Fitting a nanobody to a Dabb family protein

How does a binder cover exposed hydrophobic side chains while satisfying the polar groups among them? That is the problem at this site on a Dabb family protein from a Saprospiraceae bacterium, where helices and a neighboring strand mix aliphatic residues with amides and charges.

Target sequence: MNRRLFNSLGFTSLLAPMTGFNISLESKDPKQMKDIFIHHVFVWLKNPESESDLSQLIEGLQGLTKIKSIKSYHLGVPAATKRDVIDATYAVSWLTIFANSADEQAYQIDQIHLDFIKNYKHLWSKIVVYDSIDHE

Starting nanobody sequence: EVQLVESGGGLVQPGGSLRLSCAASGYPLSSFINGWYRQAPGKGREFVAAILLGGETLYADSVKGRFTISRDNSKNTVYLQMNSLRAEDTAVYYCAAVDRRDFGDFYWGQGTQVTVSS

Structure prediction before any mutation:
């Protein structure tokens, strides 16, 4: 009987190391995100040169971070990069990651999200949304 | 335009039950996320329950185990069964329909009053 399997979970080194005959049900790449729903929004302002409008939009998006169903997020602005394939014309990039479609829907119906739309919708002229899931 | 009409509100004693209905016309409710929200006097509107596009249901912690949301697509109607009512459930209850495809509009009913009082 081989007790070594317990060491790979091992907080305690008392359980001998495990190698060799290990049967992995599924190996994971630590760089890979899996079992997620990505909701990525790009926002263009009606007044793209208005620092006040940009600040207000960012404030509103920061308020959305309190919504419990968000797994992780990134709030960004265009990077200082230039290539023919780069679209840097947006004002804000709002990336949200959810465990699944139901959690993204929970985000959309949250009162915080409702209040965000009511209070800030007047700021933008265009929104593009990319929703994606695992390819397999 | 989708039109939503709530009914079934009223006065009920603590521990009692009510069933709210939200009848829709204009578009099938199954094309929207369907929800119930409530607003007590002097407070902001708060989430109560929802049916998602995949059919999953969500509830506010304060109502879990006491309230049940359901939908009858043949009648284009959403229901909220409210059991074990408490004084803090007193509010105007609003039906909502939400299009997930953008930051789009919430479509709201006019509201129905629920009062829980002895």
């Amino acid at each position: 009987m081989n007790r070594r399997l317990f060491n790979s979970l091992g907080f305690t080194s008392l359980l001998a190391p495990m190698t060799g005959f290990n049967i992995s049900l599924e190996s994971k790449d630590p760089k890979q995100m899996k079992d997620i729903f990505i909701h990525h929004v790009f926002v263009w302002l009606k007044n793209p040169e208005s620092e006040s409008d940009l600040s207000q939009l960012i404030e509103g998006l920061q308020g959305l971070t309190k919504i419990k169903s968000i797994k992780s997020y990134h709030l960004g602005v265009p990077a200082a990069t230039k290539r023919d394939v780069i679209d840097a014309t947006y004002a804000v990039s709002w990336l949200t990651i959810f465990a699944n479609s139901a959690d993204e829907q929970a985000y959309q119906i949250d009162q915080i999200h409702l209040d965000f739309i009511k209070n800030y919708k007047h700021l933008w002229s265009k929104i593009v949304v990319y929703d994606s899931i695992d390819h397999e | 335009e989708v039109q939503l009409v709530e009914s079934g509100g009223g006065l009920v004693q603590p521990g009692g039950s009510l069933r709210l209905s939200c009848a829709a016309s204009g578009y099938p409710l199954s094309s929207f996320i369907n929800g119930w929200y409530r607003q007590a006097p002097g407070k902001g509107r708060e989430f109560v329950a929802a049916i998602l596009l995949g059919g999953e249901t969500l509830y506010a912690d304060s109502v879990k185990g006491r309230f049940t949301i359901s939908r009858d697509n043949s009648k284009n109607t959403v229901y909220l069964q409210m059991n074990s009512l408490r004084a803090e459930d007193t509010a105007v209850y609003y039906c909502a329909a939400v299009d997930r495809r953008d930051f789009g509009d919430f479509y709201w009913g006019q509201g129905t009053q629920v009062t829980v009082s002895s």

Numbering is sequential along each chain, not by an antibody scheme. All structures and binding effects here are computed, so treat them as plausible guesses rather than measurements. Each step mutates the parent, the best binder so far.

Step 1 makes L52F in CDR2 and R100Q in CDR3. L52 rests against target A102 and Q105, while R100 forms a salt bridge with target E104 and a backbone hydrogen bond to Q108. After these mutations, the binder is predicted to bind about as before, and the parent stays. F52 meets target Q105 and I109, and Q100 loses the salt bridge. The changes may offset each other, or both may matter little.

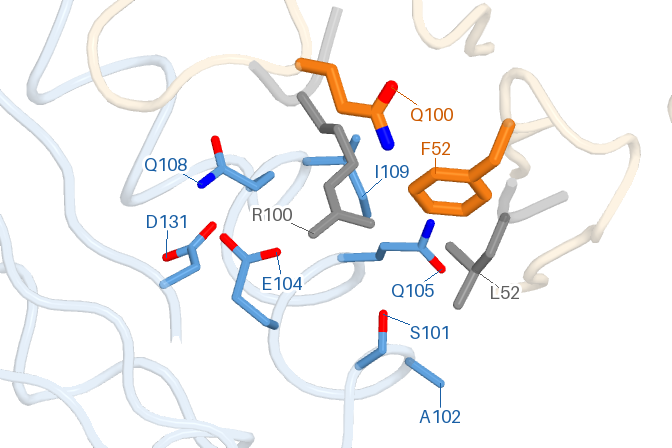
L52F and R100Q near target A102, E104, Q105 and I109, with old side chains gray, new ones orange and target residues blue. The close-ups each come from a single predicted structure, whose polar contacts are dashed; a bond that most other predictions lack is treated as absent in the text.

Step 2 combines G54N, V98T, R100K and F103L. G54 grazes target Q105, V98 contacts I109, R100 pairs with E104, and F103 covers the target's hydrophobic V41, I117, W124 and I127. Predicted affinity goes down. No reliable pose emerges, so a loss of nonpolar packing is only a possible cause.

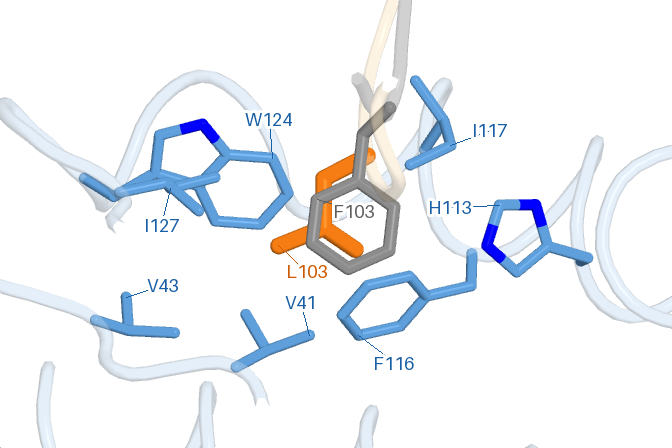
F103L among target V41, I117, W124 and I127.

Step 3 tries I33G, R100H, F103H and F106L. In CDR1, I33 lies against target Q105 and I109. In CDR3, R100 and F103 hold the contacts just described, and F106 covers target I109 and L114. Should the binder carry this set, its affinity is expected to fall sharply. Its placement is uncertain, and no single mutation can be blamed.

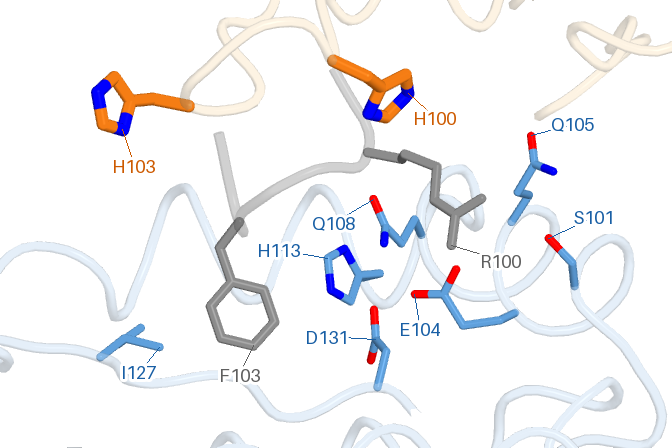
F103H and R100H laid onto the parent's pose, near target E104, Q108 and I127.

Step 4 makes L52G and G54R, where CDR2 meets target A102 and Q105. Checked computationally, the pair looks like a large downgrade. There is no dependable pose, but removing leucine could cost packing, and arginine could crowd the loop.

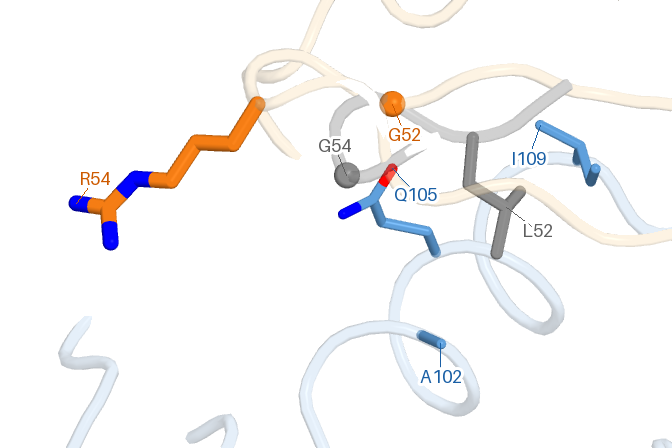
L52G and G54R beside target A102, Q105 and I109.

Step 5 changes CDR3 with R100K, F103P, D105E and F106G. R100 and D105 pair with target E104 and K121 respectively, and the phenylalanines cover their hydrophobic patches. Per the model, the combination probably boosts affinity, and it becomes the parent.

The pose shifts. K100 reaches target D131 as well as E104, P103 sits on target V129, E105 keeps the bridge to target K121, and G106 makes little contact. Binder I33 gains target Q108, and framework Y37 gains packing and a hydrogen bond to the backbone of target Q111, while binder F47 leaves I109. Shedding bulky rings may allow this new seating, although the mutations act as a group here.

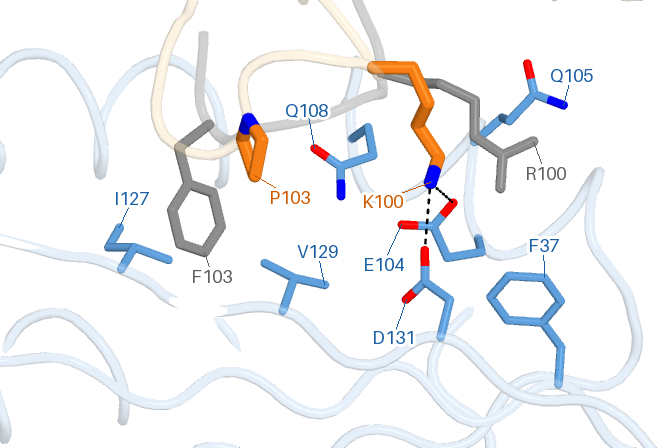
F103P and R100K with target E104, I127, V129 and D131.

Step 6 introduces L53V, E56Q, V98Y and E105A. L53 contacts target Q105, E56 skims A102, V98 nestles among Q108, I109 and L114, and binder E105 pairs with target K121. Modelled binding is greatly reduced relative to the parent. V53 keeps its backbone hydrogen bond but loses its packing, Y98 loses target Q108, and A105 cannot form a salt bridge. Binder Y37 also releases target Q111. Any of these losses could contribute.

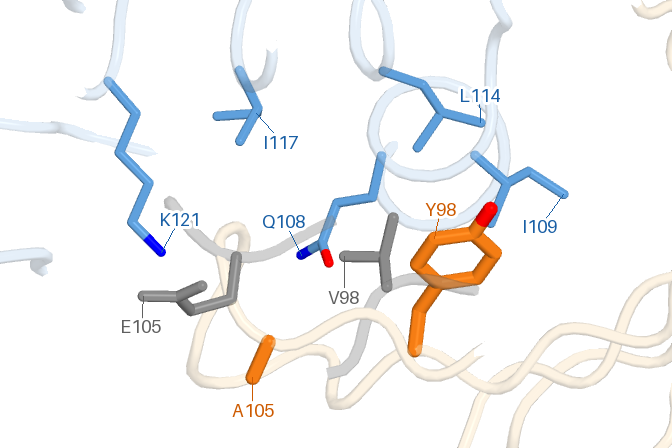
V98Y and E105A near target Q108, I109, L114 and K121.

Step 7 makes S31G in CDR1 and D102R in CDR3, neither position being in steady contact with the target. With these, the binder is predicted to bind tighter, and both carry forward. The new residues still lack steady contacts, but binder K100 gains target Q108, P103 gains I127, and framework W108 hydrogen-bonds to target D115. The benefit may be indirect, through loop shape or overall charge.

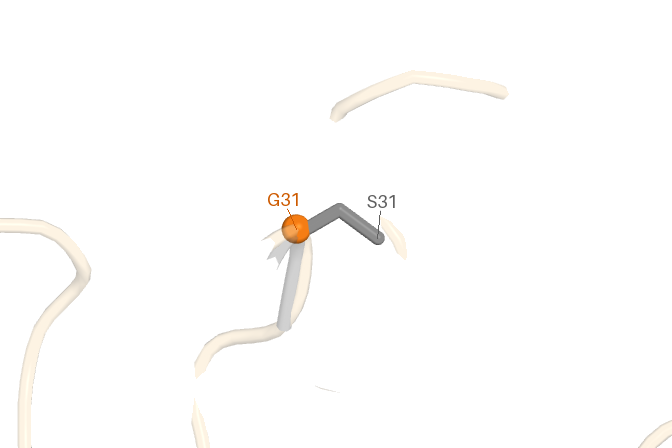
S31G, with no target residue close enough to draw.

Step 8 restores phenylalanine with P103F, where proline rests on target I127 and V129. Computed affinity drops. The ring touches the same residues, but the pose shifts: binder Y37 loses target Q111, I33 loses Q108, and binder F47 and L58 regain their starting contacts. This isolated change suggests that compact, rigid proline helps maintain the newer seating.

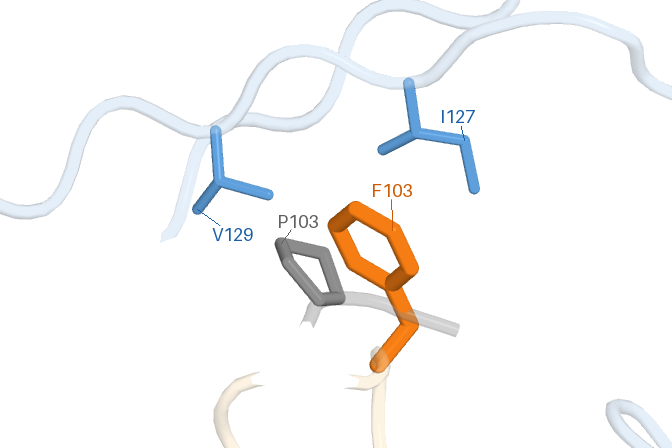
P103F against target I127 and V129.

Step 9 combines I33V, G35Y, L52Y and E56S. I33 spans target Q105, Q108 and I109, and L52 contacts A102 and Q105. Binder G35 and E56 only brush target I109 and A102 respectively. With this set, affinity is expected to fall steeply. No trustworthy pose results, though the tyrosines may be too bulky together.

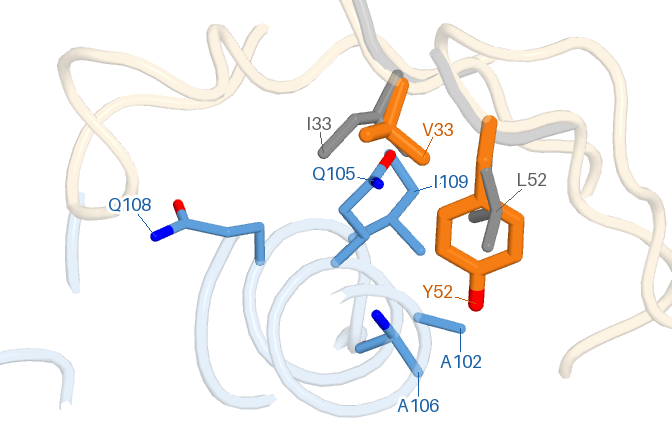
L52Y and I33V laid onto the parent's pose, near target A102, Q105, Q108 and I109.

Step 10 makes L52V alone, shortening the side chain that touches target A102 and Q105. In the prediction, this is a major downgrade. V52 retains target Q105 but loses A102, and binder K100 slips off target Q108. Valine is also hydrophobic, so reach and shape are the likely issue.

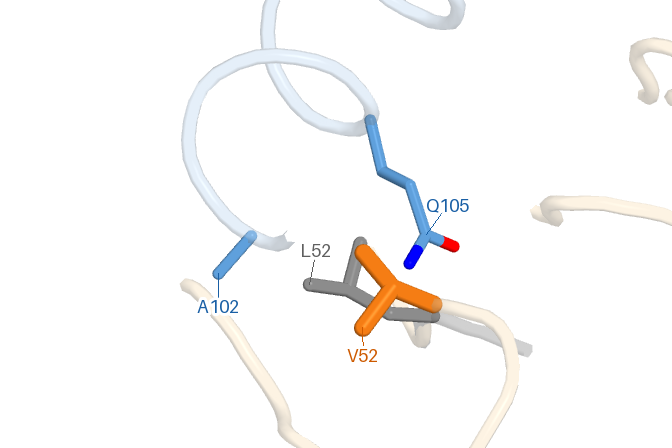
L52V beside target A102 and Q105.

Step 11 tries G35R, L52Y, E56F and A96L. L52 lies on target A102 and Q105, and the others make glancing contacts: G35 with target I109, E56 with A102, and A96 with I109 and L114. According to the model, affinity probably falls a long way. The pose is unresolved, but every replacement is larger, which makes crowding plausible.

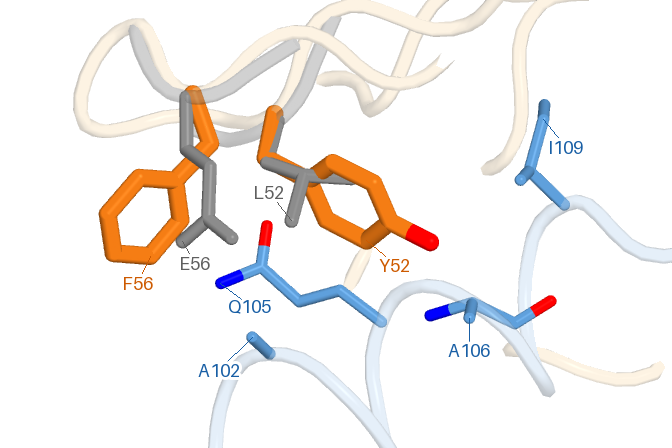
L52Y and E56F laid onto the parent's pose, near target A102, Q105, A106 and I109.

Step 12 makes L52F, V98G, P103K and Y107F. L52 and V98 press against the target's helical surface, P103 against its strand, and Y107 grazes target L114. Predicted binding is far weaker than the parent's, with no reliable pose. Since L52F is tolerated in step 1, suspicion falls more on lost packing at binder positions 98 and 103, though the background differs.

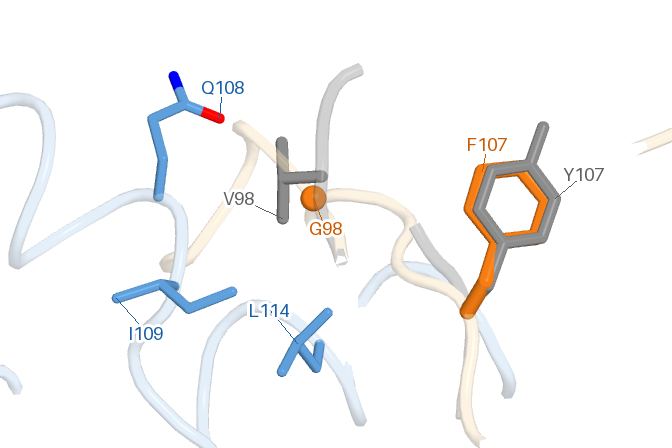
V98G and Y107F laid onto the parent's pose, near target Q108, I109 and L114.

Step 13 puts G104D and Y107W into CDR3. G104 lightly touches target I117, K121, W124 and I127, and Y107 skims L114. After the change, the binder is expected to bind more loosely. D104 adds a backbone hydrogen bond to target K121, yet P103 loses target V129 and binder W108 loses its bond to D115. W107 gains nothing. The new bond may come at the expense of the loop's fit.

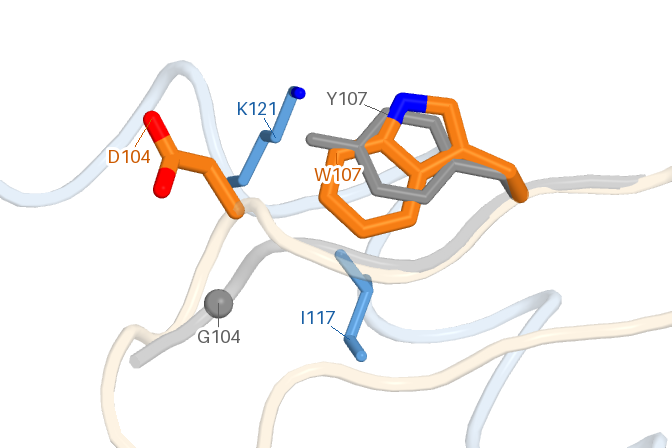
G104D and Y107W near target I117 and K121, with the parent laid onto the new pose.

Step 14 makes G35W in CDR1, where glycine scarcely reaches target I109. Computed affinity drops sharply. Tryptophan does pack against target I109 and L114, but the pose shifts and binder Y37 loses its hydrogen bonds to the backbone of target I109 and Q111. The ring probably acts as a wedge, gaining local contact while displacing a neighbor.

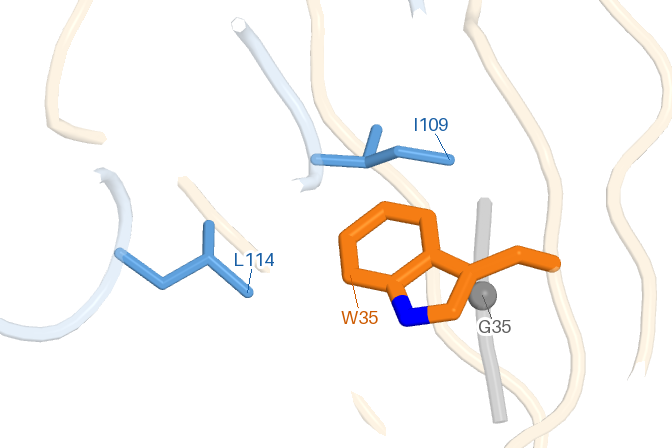
G35W with target I109 and L114.

Step 15 pairs K100R with G106N. K100 bridges target E104 and D131 and leans on Q108, while G106 brushes target L114 and I117. Should the binder carry both, its affinity is predicted to fall. R100 holds only target E104, N106 adds no firm contact, and binder Y37 loses target Q111. The pattern resembles step 8, suggesting that either mutation, or both, disturbs the seating.

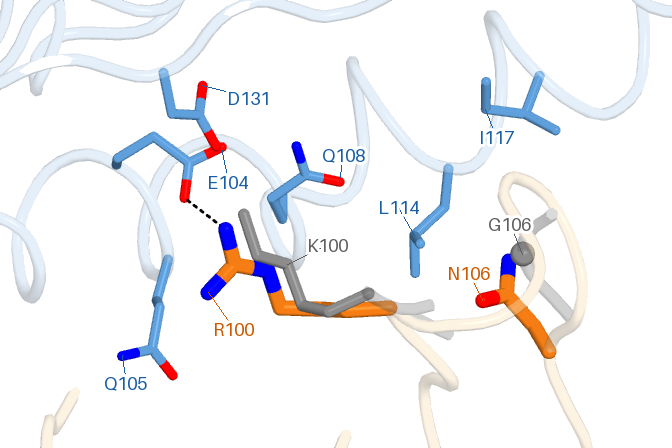
K100R and G106N near target E104, Q108, L114, I117 and D131.

Step 16 makes N34V in CDR1, where asparagine only grazes target I109. Checked computationally, it looks like an upgrade, and it is kept. V34 touches just as lightly, while binder V98 loses target L114, K100 loses Q108, and W108 loses its bond to D115. The contacts do not explain the gain.

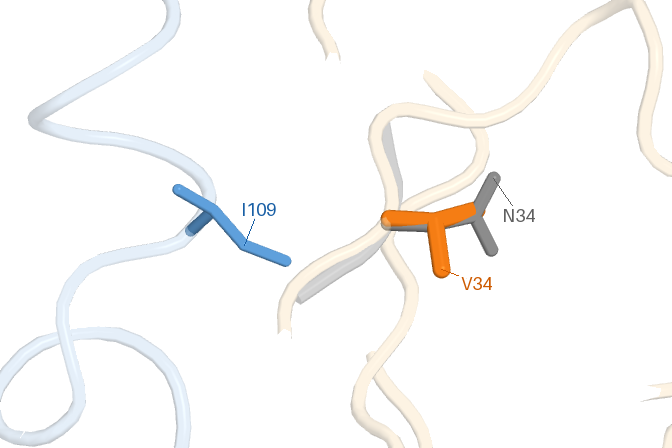
N34V beside target I109.

This design is the overall best, predicted to bind far better than the start. It carries S31G, N34V, R100K, D102R, F103P, D105E and F106G.

Final sequence: EVQLVESGGGLVQPGGSLRLSCAASGYPLSGFIVGWYRQAPGKGREFVAAILLGGETLYADSVKGRFTISRDNSKNTVYLQMNSLRAEDTAVYYCAAVDKRRPGEGYWGQGTQVTVSS

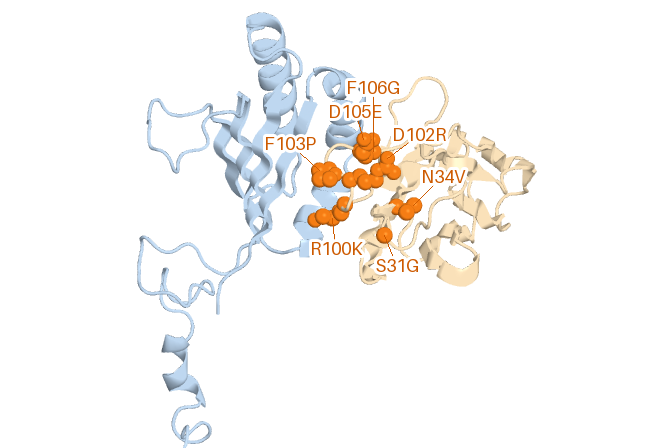
The final complex, with the target pale blue, the binder pale orange and side chains that differ from the start as orange spheres.

For this target, the predictions favor medium-sized hydrophobic side chains at binder positions 33, 52, 53 and 98, covering target A102, Q105, Q108 and I109. The framework takes part too: Y37 hydrogen-bonds to the backbone of target I109 and Q111, R45 contacts Q111, and W108 covers Q111 and L114. In CDR3, they favor lysine at 100 for target E104 and D131, proline at 103 for target I127 and V129, and an acidic residue at 105 for target K121. Valine at binder position 34, and G31 with R102 as a pair, appear to help with little direct contact.

The predictions argue against shortening binder L52, putting bulk at G35 or returning phenylalanine to position 103. Above all, they favor a close overall fit, since a new contact can cost more than it gains when it pulls other residues from their partners.